Editing a minibinder against chorismate mutase

The target is chorismate mutase from Nocardia.

Target sequence: MKALAVAAVSSIMLLSGQAGQAAAAPPTDSLDQLVGLLAARIGTADTVAEIKWAAAQQDSSQPVIDDPAREATIYDAMTQLGAQHGLPETWVRQVFAGQIDASKLVQRGLVTVWESGVAHAPTPTTDLAGIRPVIDRLNTSIIDEMSDRRAELTGPGCAARVTASVVAVGARQPDDLHQAALIQAAVPLCD

Starting binder sequence: RKYEEVREKINERIDETPNEFYKKLPAIKNPSEKEKFYLDYLKEIKKIAFEVFEEFFEKKDKN

Co-folded model of the target and the binder:
Amino acid sequence: MKALAVAAVSSIMLLSGQAGQAAAAPPTDSLDQLVGLLAARIGTADTVAEIKWAAAQQDSSQPVIDDPAREATIYDAMTQLGAQHGLPETWVRQVFAGQIDASKLVQRGLVTVWESGVAHAPTPTTDLAGIRPVIDRLNTSIIDEMSDRRAELTGPGCAARVTASVVAVGARQPDDLHQAALIQAAVPLCD
Amino acid sequence: RKYEEVREKINERIDETPNEFYKKLPAIKNPSEKEKFYLDYLKEIKKIAFEVFEEFFEKKDKN
Repeated sequence: MKALAVAAVSSIMLLSGQAGQAAAAPPTDSLDQLVGLLAARIGTADTVAEIKWAAAQQDSSQPVIDDPAREATIYDAMTQLGAQHGLPETWVRQVFAGQIDASKLVQRGLVTVWESGVAHAPTPTTDLAGIRPVIDRLNTSIIDEMSDRRAELTGPGCAARVTASVVAVGARQPDDLHQAALIQAAVPLCD
Repeated sequence: RKYEEVREKINERIDETPNEFYKKLPAIKNPSEKEKFYLDYLKEIKKIAFEVFEEFFEKKDKN
């Protein structure tokens, strides 16, 4: 009899709706997709830190985390693209300032753990020329999603929506460092 | 209220925890104890990030 009940439930394709429910059920007007893009961009900081660490180890120097020329390029490109979508320059700039700060937080935390010997840096799988196009695509996707969610990001309840999405997306982050970076990246998200 | 105007203060507050980490780390010789200290430091950074987040949004939504 349990086999008979299991066989009925073993029409598991009928119960696969639960997996679809989990994937399909962000609330209407949810910011989960935007915050997920922020988290994905933060995830690239691991690779950037590995590249910078490997370069510093080659010549016995300190990793250089700040890159003002690259940061200026990001700000210029993203405010220009945001303007094409009608997004205010100051709002776009603050969102990407948060992204840059969150990336640096992850990079500093990783360098700290590698310098201290608590863990060893992985060998990077690419160089800056390889990872920057990935970051650039994420930047463009973030602008597109900011444009698509503009009403939610500028209207009442933005803080509650951001908080809910940071909690939901944050639960899937690999550690407290990446969670902290996501929280920091979300600070300037409401316009 | 613009993030750029408060950004330096937010980053300084988040960065203060690493300064305490660097002060205390050389005194910790046991590898397991050092790892626990690092994980506790990450928890503190997350707590600070959440406090900053709540403070910034509290001001935005109330005004």

All structures and outcomes here are computed rather than measured, with each effect drawn from a comparison of predicted interfaces.

The first mutant carries E4K and R7S in the binder's first helix, and is predicted to destabilize the complex greatly relative to the starting design, our initial reference. Binder R7 forms a salt bridge with target D101, hydrogen-bonds to target Y75 and rests against target A97. Serine keeps only a hydrogen bond to D101. Binder E4 hardly meets the target, so losing arginine's reach and charge is the likelier cause.

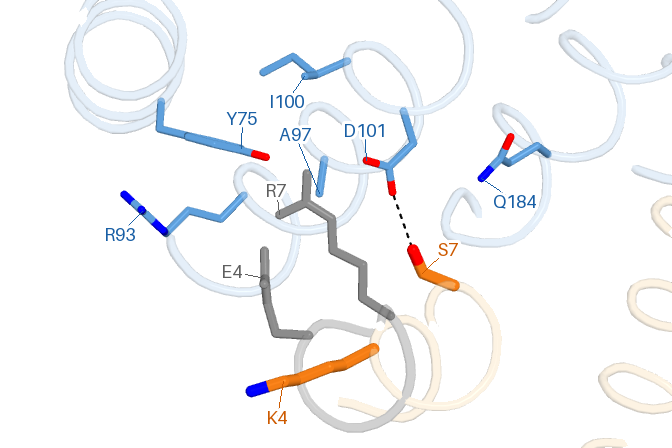
Binder edits R7S and E4K near target Y75, R93, A97 and D101, with old side chains gray, new ones orange and target residues blue. In every panel, a dashed line is a polar contact in that particular model; the discussion ignores those that don't recur across predictions.

F21V and K60I, one in each helix, leave predicted binding about the same, and the reference stands. Valine only grazes target T112, where phenylalanine sat snugly, and isoleucine similarly loosens the contact with target C190. Neither original contact seems essential.

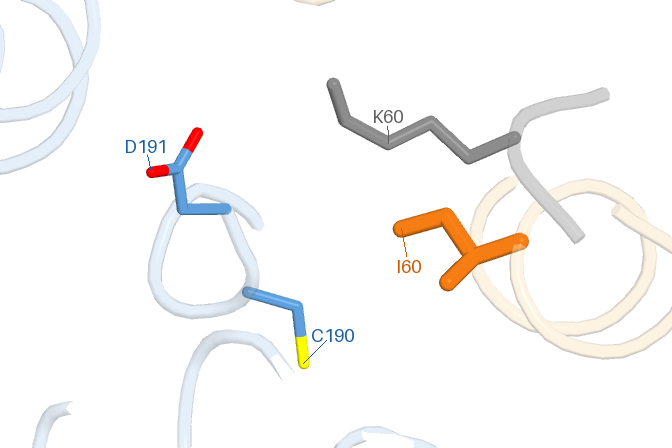
Binder edit K60I beside target C190 and D191.

With Y3F and K46M, the modelled interface deteriorates sharply. Without its hydroxyl, binder residue 3 loses a hydrogen bond to target D101, and it also leaves target A97 and G98. In the second helix, methionine replaces lysine's salt bridge to target D176 and hydrogen bond to target Q179 with simple packing. Both edits remove polar bonds, and either could be responsible.

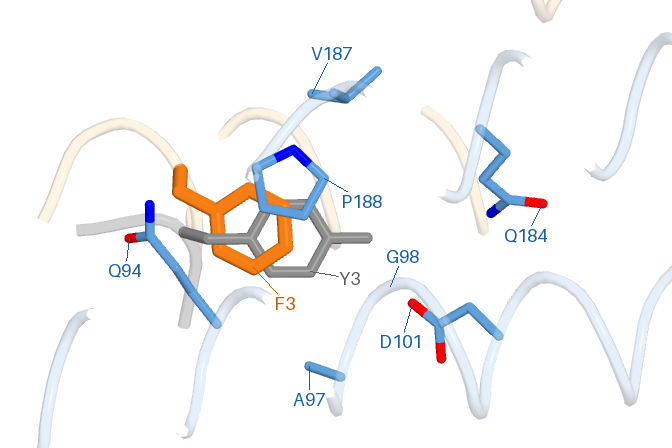
Binder edit Y3F among target Q94, G98, D101 and P188.

F21A with K46F is predicted to impair binding severely. Alanine is too short to hold target T112. Phenylalanine lies against target Q179, A180 and I183 but cannot pair with the charge of D176, and binder R7 also loses target Y75 and A97. Since shrinking F21 was tolerated earlier, suspicion falls mainly on the missing lysine.

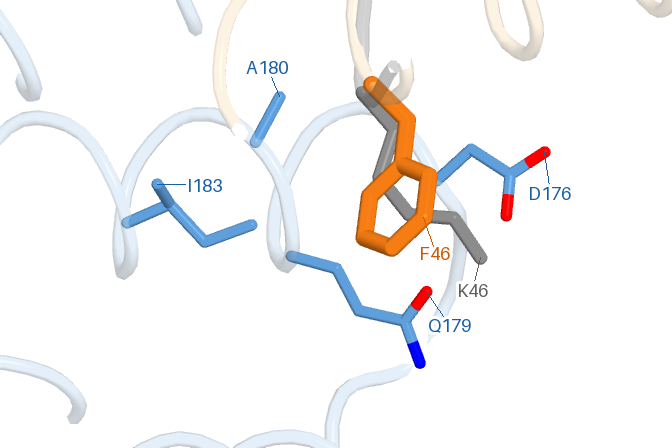
Binder edit K46F beside target D176, Q179, A180 and I183.

The calculation is indifferent to N11A with Y38V. Alanine gives up hydrogen bonds to target D101 and Q184. Valine, in the second helix, loses one to the backbone of target G109 but touches V113 and V118. New packing elsewhere, including binder Y41 against target T112, may compensate.

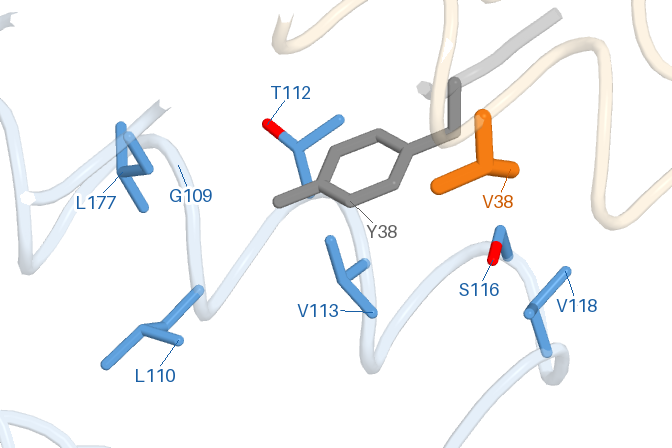
Binder edit Y38V near target G109, V113 and V118.

L39Y with K46N is plainly disfavored by the calculation. Binder position 39 has little contact either way. Asparagine at 46 hydrogen-bonds to target Q179 and the backbone of D176, but the salt bridge is gone. Those bonds may explain why the penalty is milder than in the mutants with a hydrophobic residue here, although the accompanying edits differ.

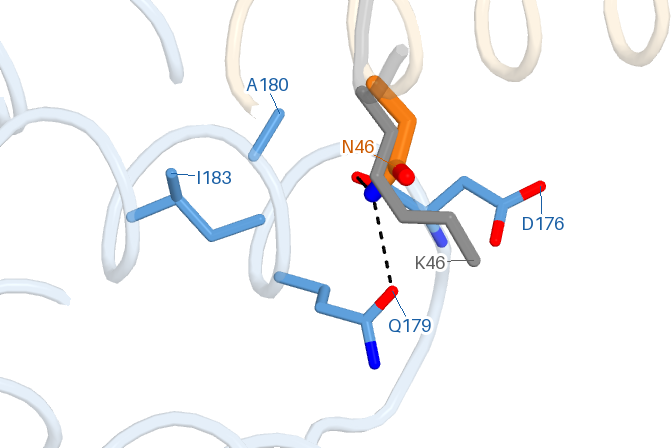
Binder edit K46N beside target D176 and Q179.

The mutant combining R7F and I45L is predicted to destabilize the complex greatly. The binder can no longer be placed reliably, so its new contacts are unknown. Exchanging isoleucine for leucine beside target L105 is conservative, whereas an aromatic ring in place of the charge facing target D101 is drastic, and the more plausible cause.

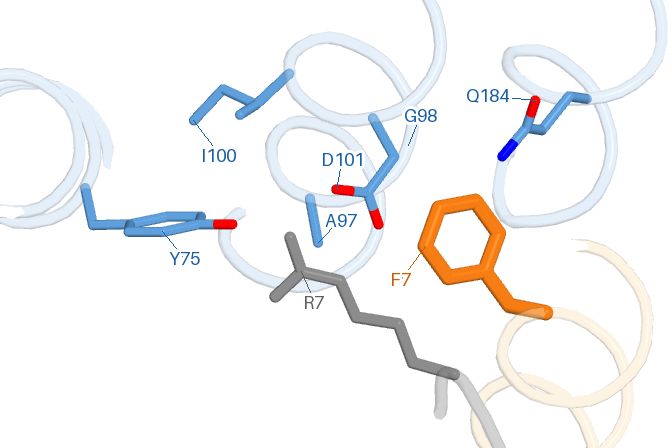
Binder edit R7F with target Y75, A97 and D101.

R7L with D61F is also strongly disfavored by the calculation, and the binding arrangement is again uncertain. In the reference, binder D61 merely brushes target A159 from the end of the second helix. This again suggests that the damage comes from replacing the arginine that pairs with target D101.

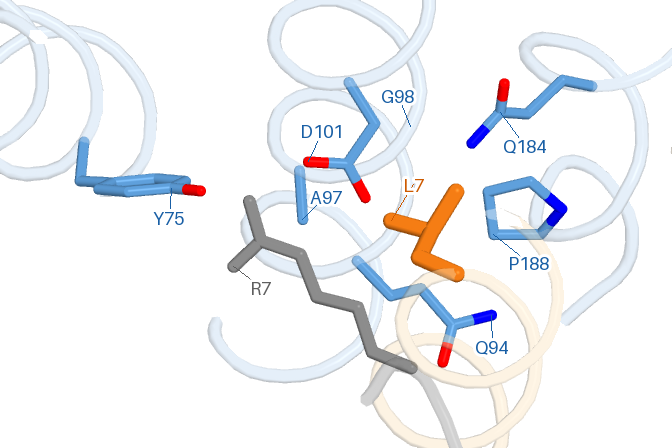
Binder edit R7L, overlaid on the reference pose, near target Y75, A97 and D101.

L39F and F57W leave the modelled interface about as good as before. Binder residue 39 stays at the fringe of target D176. Tryptophan at 57 keeps target A159 and C190, and trades packing against V162 for a hydrogen bond to the backbone of V187, apparently an even exchange. The starting design remains the reference.

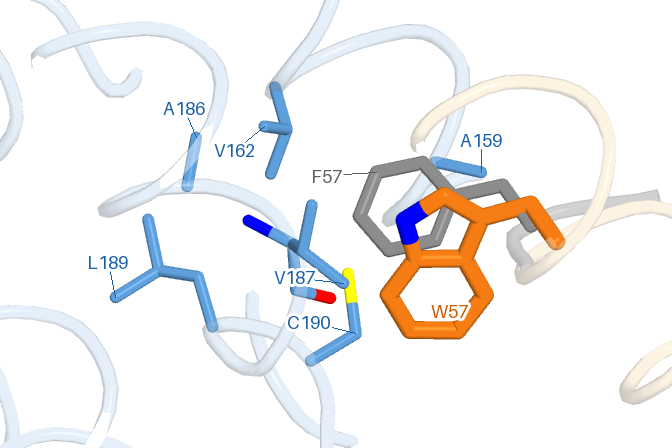
Binder edit F57W among target A159, V162, V187 and C190.

With I10M and D61E, the modelled interface improves, and both edits enter the new reference. In the first helix, isoleucine only skimmed target V187, while the longer, flexible methionine settles against target Q184, which binder I14 leaves. Binder Y3 gains a hydrogen bond to the backbone of target G98, and binder R7 loses its bond to target Y75. Residue 61 remains peripheral, making methionine the likelier contributor, though it is not tested alone.

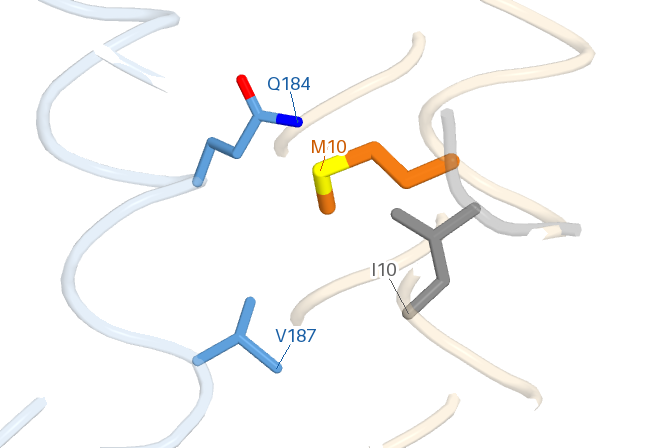
Binder edit I10M beside target Q184 and V187.

R7F with K46H is predicted to impair binding severely compared with this new reference. No dependable placement of the binder emerges. The edits remove the salt-bridge partners of target D101 and D176 together, and histidine, shorter and mostly neutral, is probably a poor substitute for lysine.

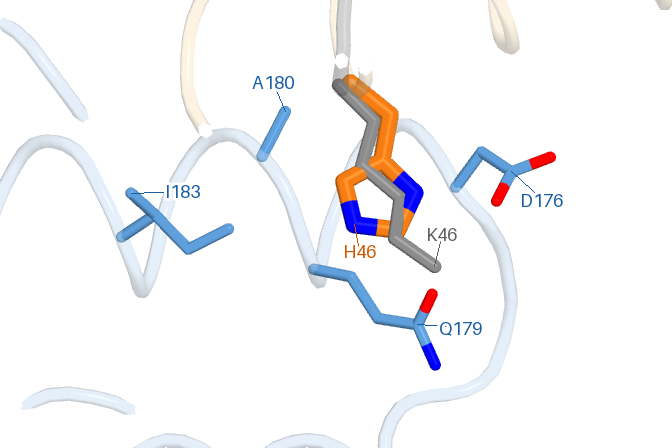
Binder edit K46H with target D176, Q179, A180 and I183.

Y38L and L42Y, a turn apart in the second helix, make no appreciable difference to predicted binding and are not kept. Leucine at 38 touches target V113 and V118 but cannot hydrogen-bond to the backbone of G109. The new tyrosine at 42 takes over that bond while retaining contact with target L177, so one edit may offset the other.

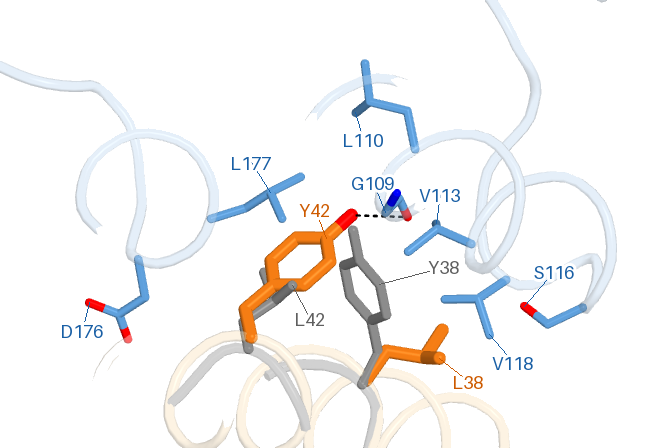
Binder edits L42Y and Y38L near target G109, V113, V118 and L177.

Y22N with F53M is neither favored nor disfavored. Asparagine loses tyrosine's hydrogen bonds to target T112 and E115. Methionine keeps target I183 and V187 but gives up V162, T163 and A186, while binder I45 gains target A180. The contacts do not explain why these losses cost so little.

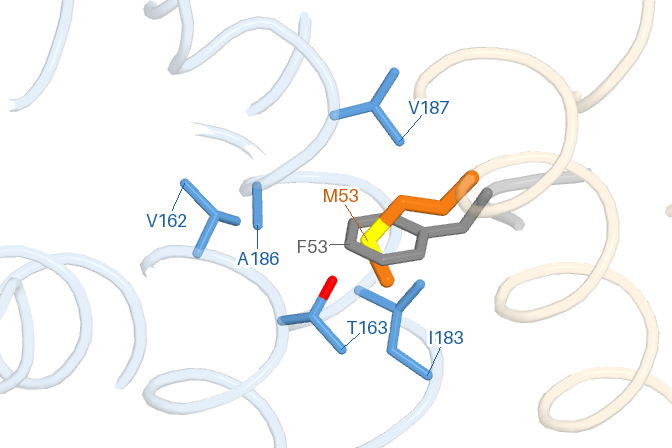
Binder edit F53M among target V162, T163, I183, A186 and V187.

After L25D and F56W, the predicted stability of the complex is essentially unchanged. Aspartate drops leucine's contact with target S116, and nearby binder Y22 loses its hydrogen bonds. Tryptophan stays against target V187 and adds a hydrogen bond to its backbone, perhaps balancing those losses.

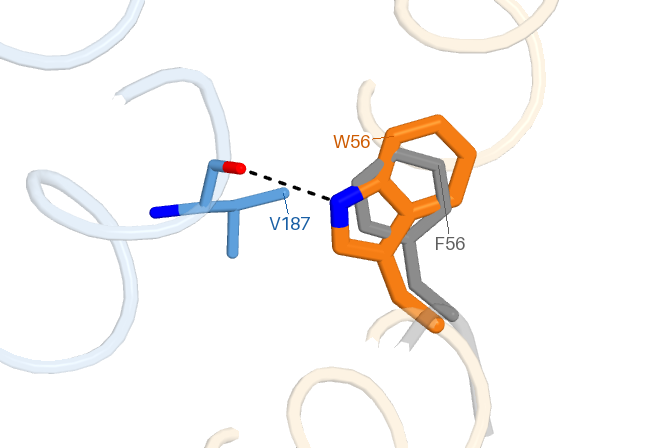
Binder edit F56W beside target V187.

R7K with F56M makes the modelled interface deteriorate sharply. Yet lysine still forms the salt bridge to target D101, and methionine still touches target V187. The visible losses lie elsewhere: binder Y3 no longer bonds to target G98, and binder I14 leaves target L105. Arginine's broad, flat head may position the first helix in a way lysine cannot, but losing the ring at 56 could also matter.

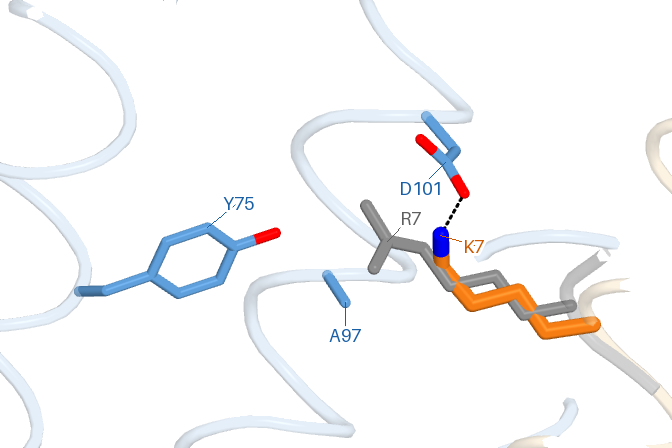
Binder edit R7K near target Y75, A97 and D101.

Y22H with L42F comes out level with the reference in the calculation. Histidine loses target T112 and E115, and the neighboring binder residues F21 and L25 lose their packing too. Phenylalanine at 42 spreads beyond target L177 to G109, V113 and D176, which may make up the difference.

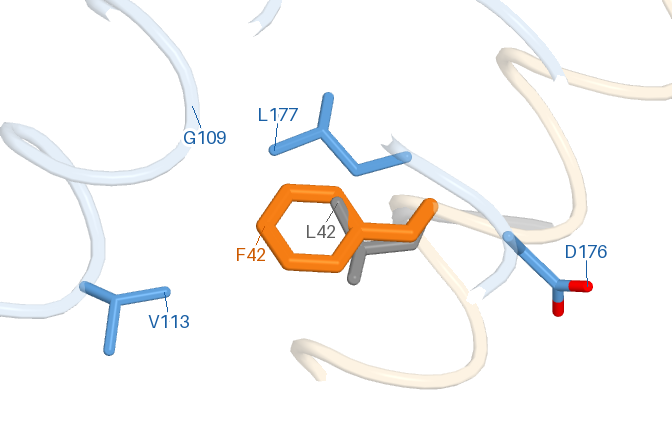
Binder edit L42F among target G109, V113, D176 and L177.

R1A and Y38M have little effect on predicted binding, so the reference still carries only I10M and D61E. Binder R1, at the chain's tip, scarcely reaches target Q94. Methionine at 38 loses the bond to target G109 but lies against T112, V113 and V118. The salt bridge from binder D15 to target R108 also disappears without evident net cost.

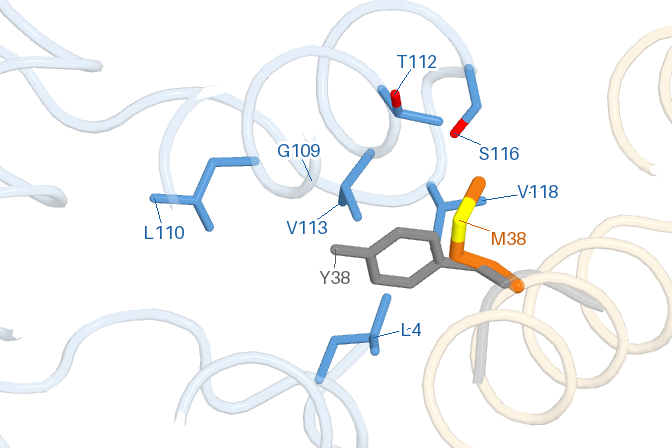
Binder edit Y38M near target G109, T112, V113 and V118.

P18V with L42I is predicted to stabilize the complex, and both edits are kept. Proline at 18 made no lasting contact, whereas valine rests against target R108 and restores a backbone NH that may steady the first helix. Isoleucine at 42 keeps target L177 and adds D175 and D176, while binder K34 gains packing against target S116. Both edits add contacts, so neither can take sole credit.

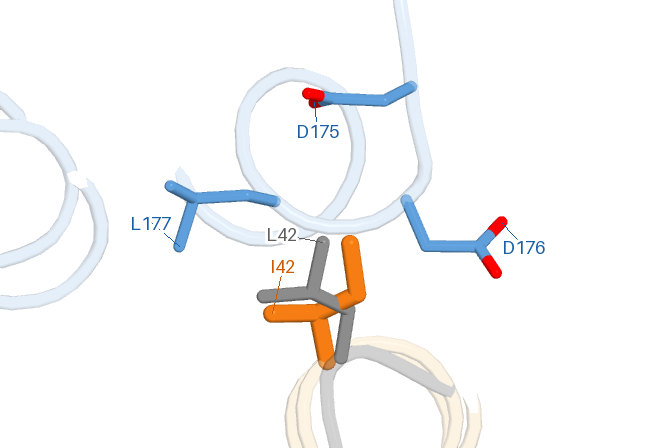
Binder edit L42I beside target D175, D176 and L177.

This mutant is the best design overall, carrying I10M, P18V, L42I and D61E. Its interface is confidently modelled, and it is predicted to bind far better than the starting design.

Final binder sequence: RKYEEVREKMNERIDETVNEFYKKLPAIKNPSEKEKFYLDYIKEIKKIAFEVFEEFFEKKEKN

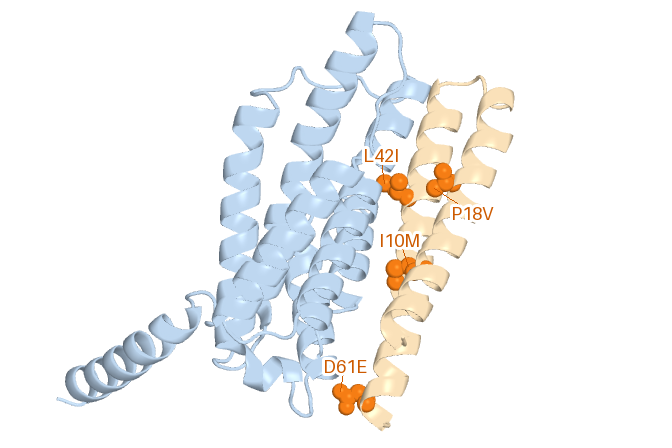
The whole final complex, with the target pale blue, the binder pale orange and the side chains changed by I10M, P18V, L42I and D61E as orange spheres.

The predictions favor a binder that meets two target aspartates with positive side chains: R7 for target D101 and K46 for target D176. Every mutant replacing either is disfavored, although each carries a second edit. Avoid neutral or hydrophobic residues at these positions, and do not assume that lysine can replace R7. Keeping the hydroxyl of binder Y3 is also prudent, on thinner evidence.

Around these anchors, the predictions favor moderately sized hydrophobic side chains: M10 against target Q184, V18 against target R108 and I42 against target D175 to L177. Binder F53, F56 and F57 cover the largely nonpolar target patch around V162, I183 and V187, where the mutants with tryptophan at 56 or 57 bring no predicted gain, as is also true of those with a ring at 42. Binder positions 21, 22, 25 and 38 appear more forgiving, and offer room for variation while the two charged anchors stay in place.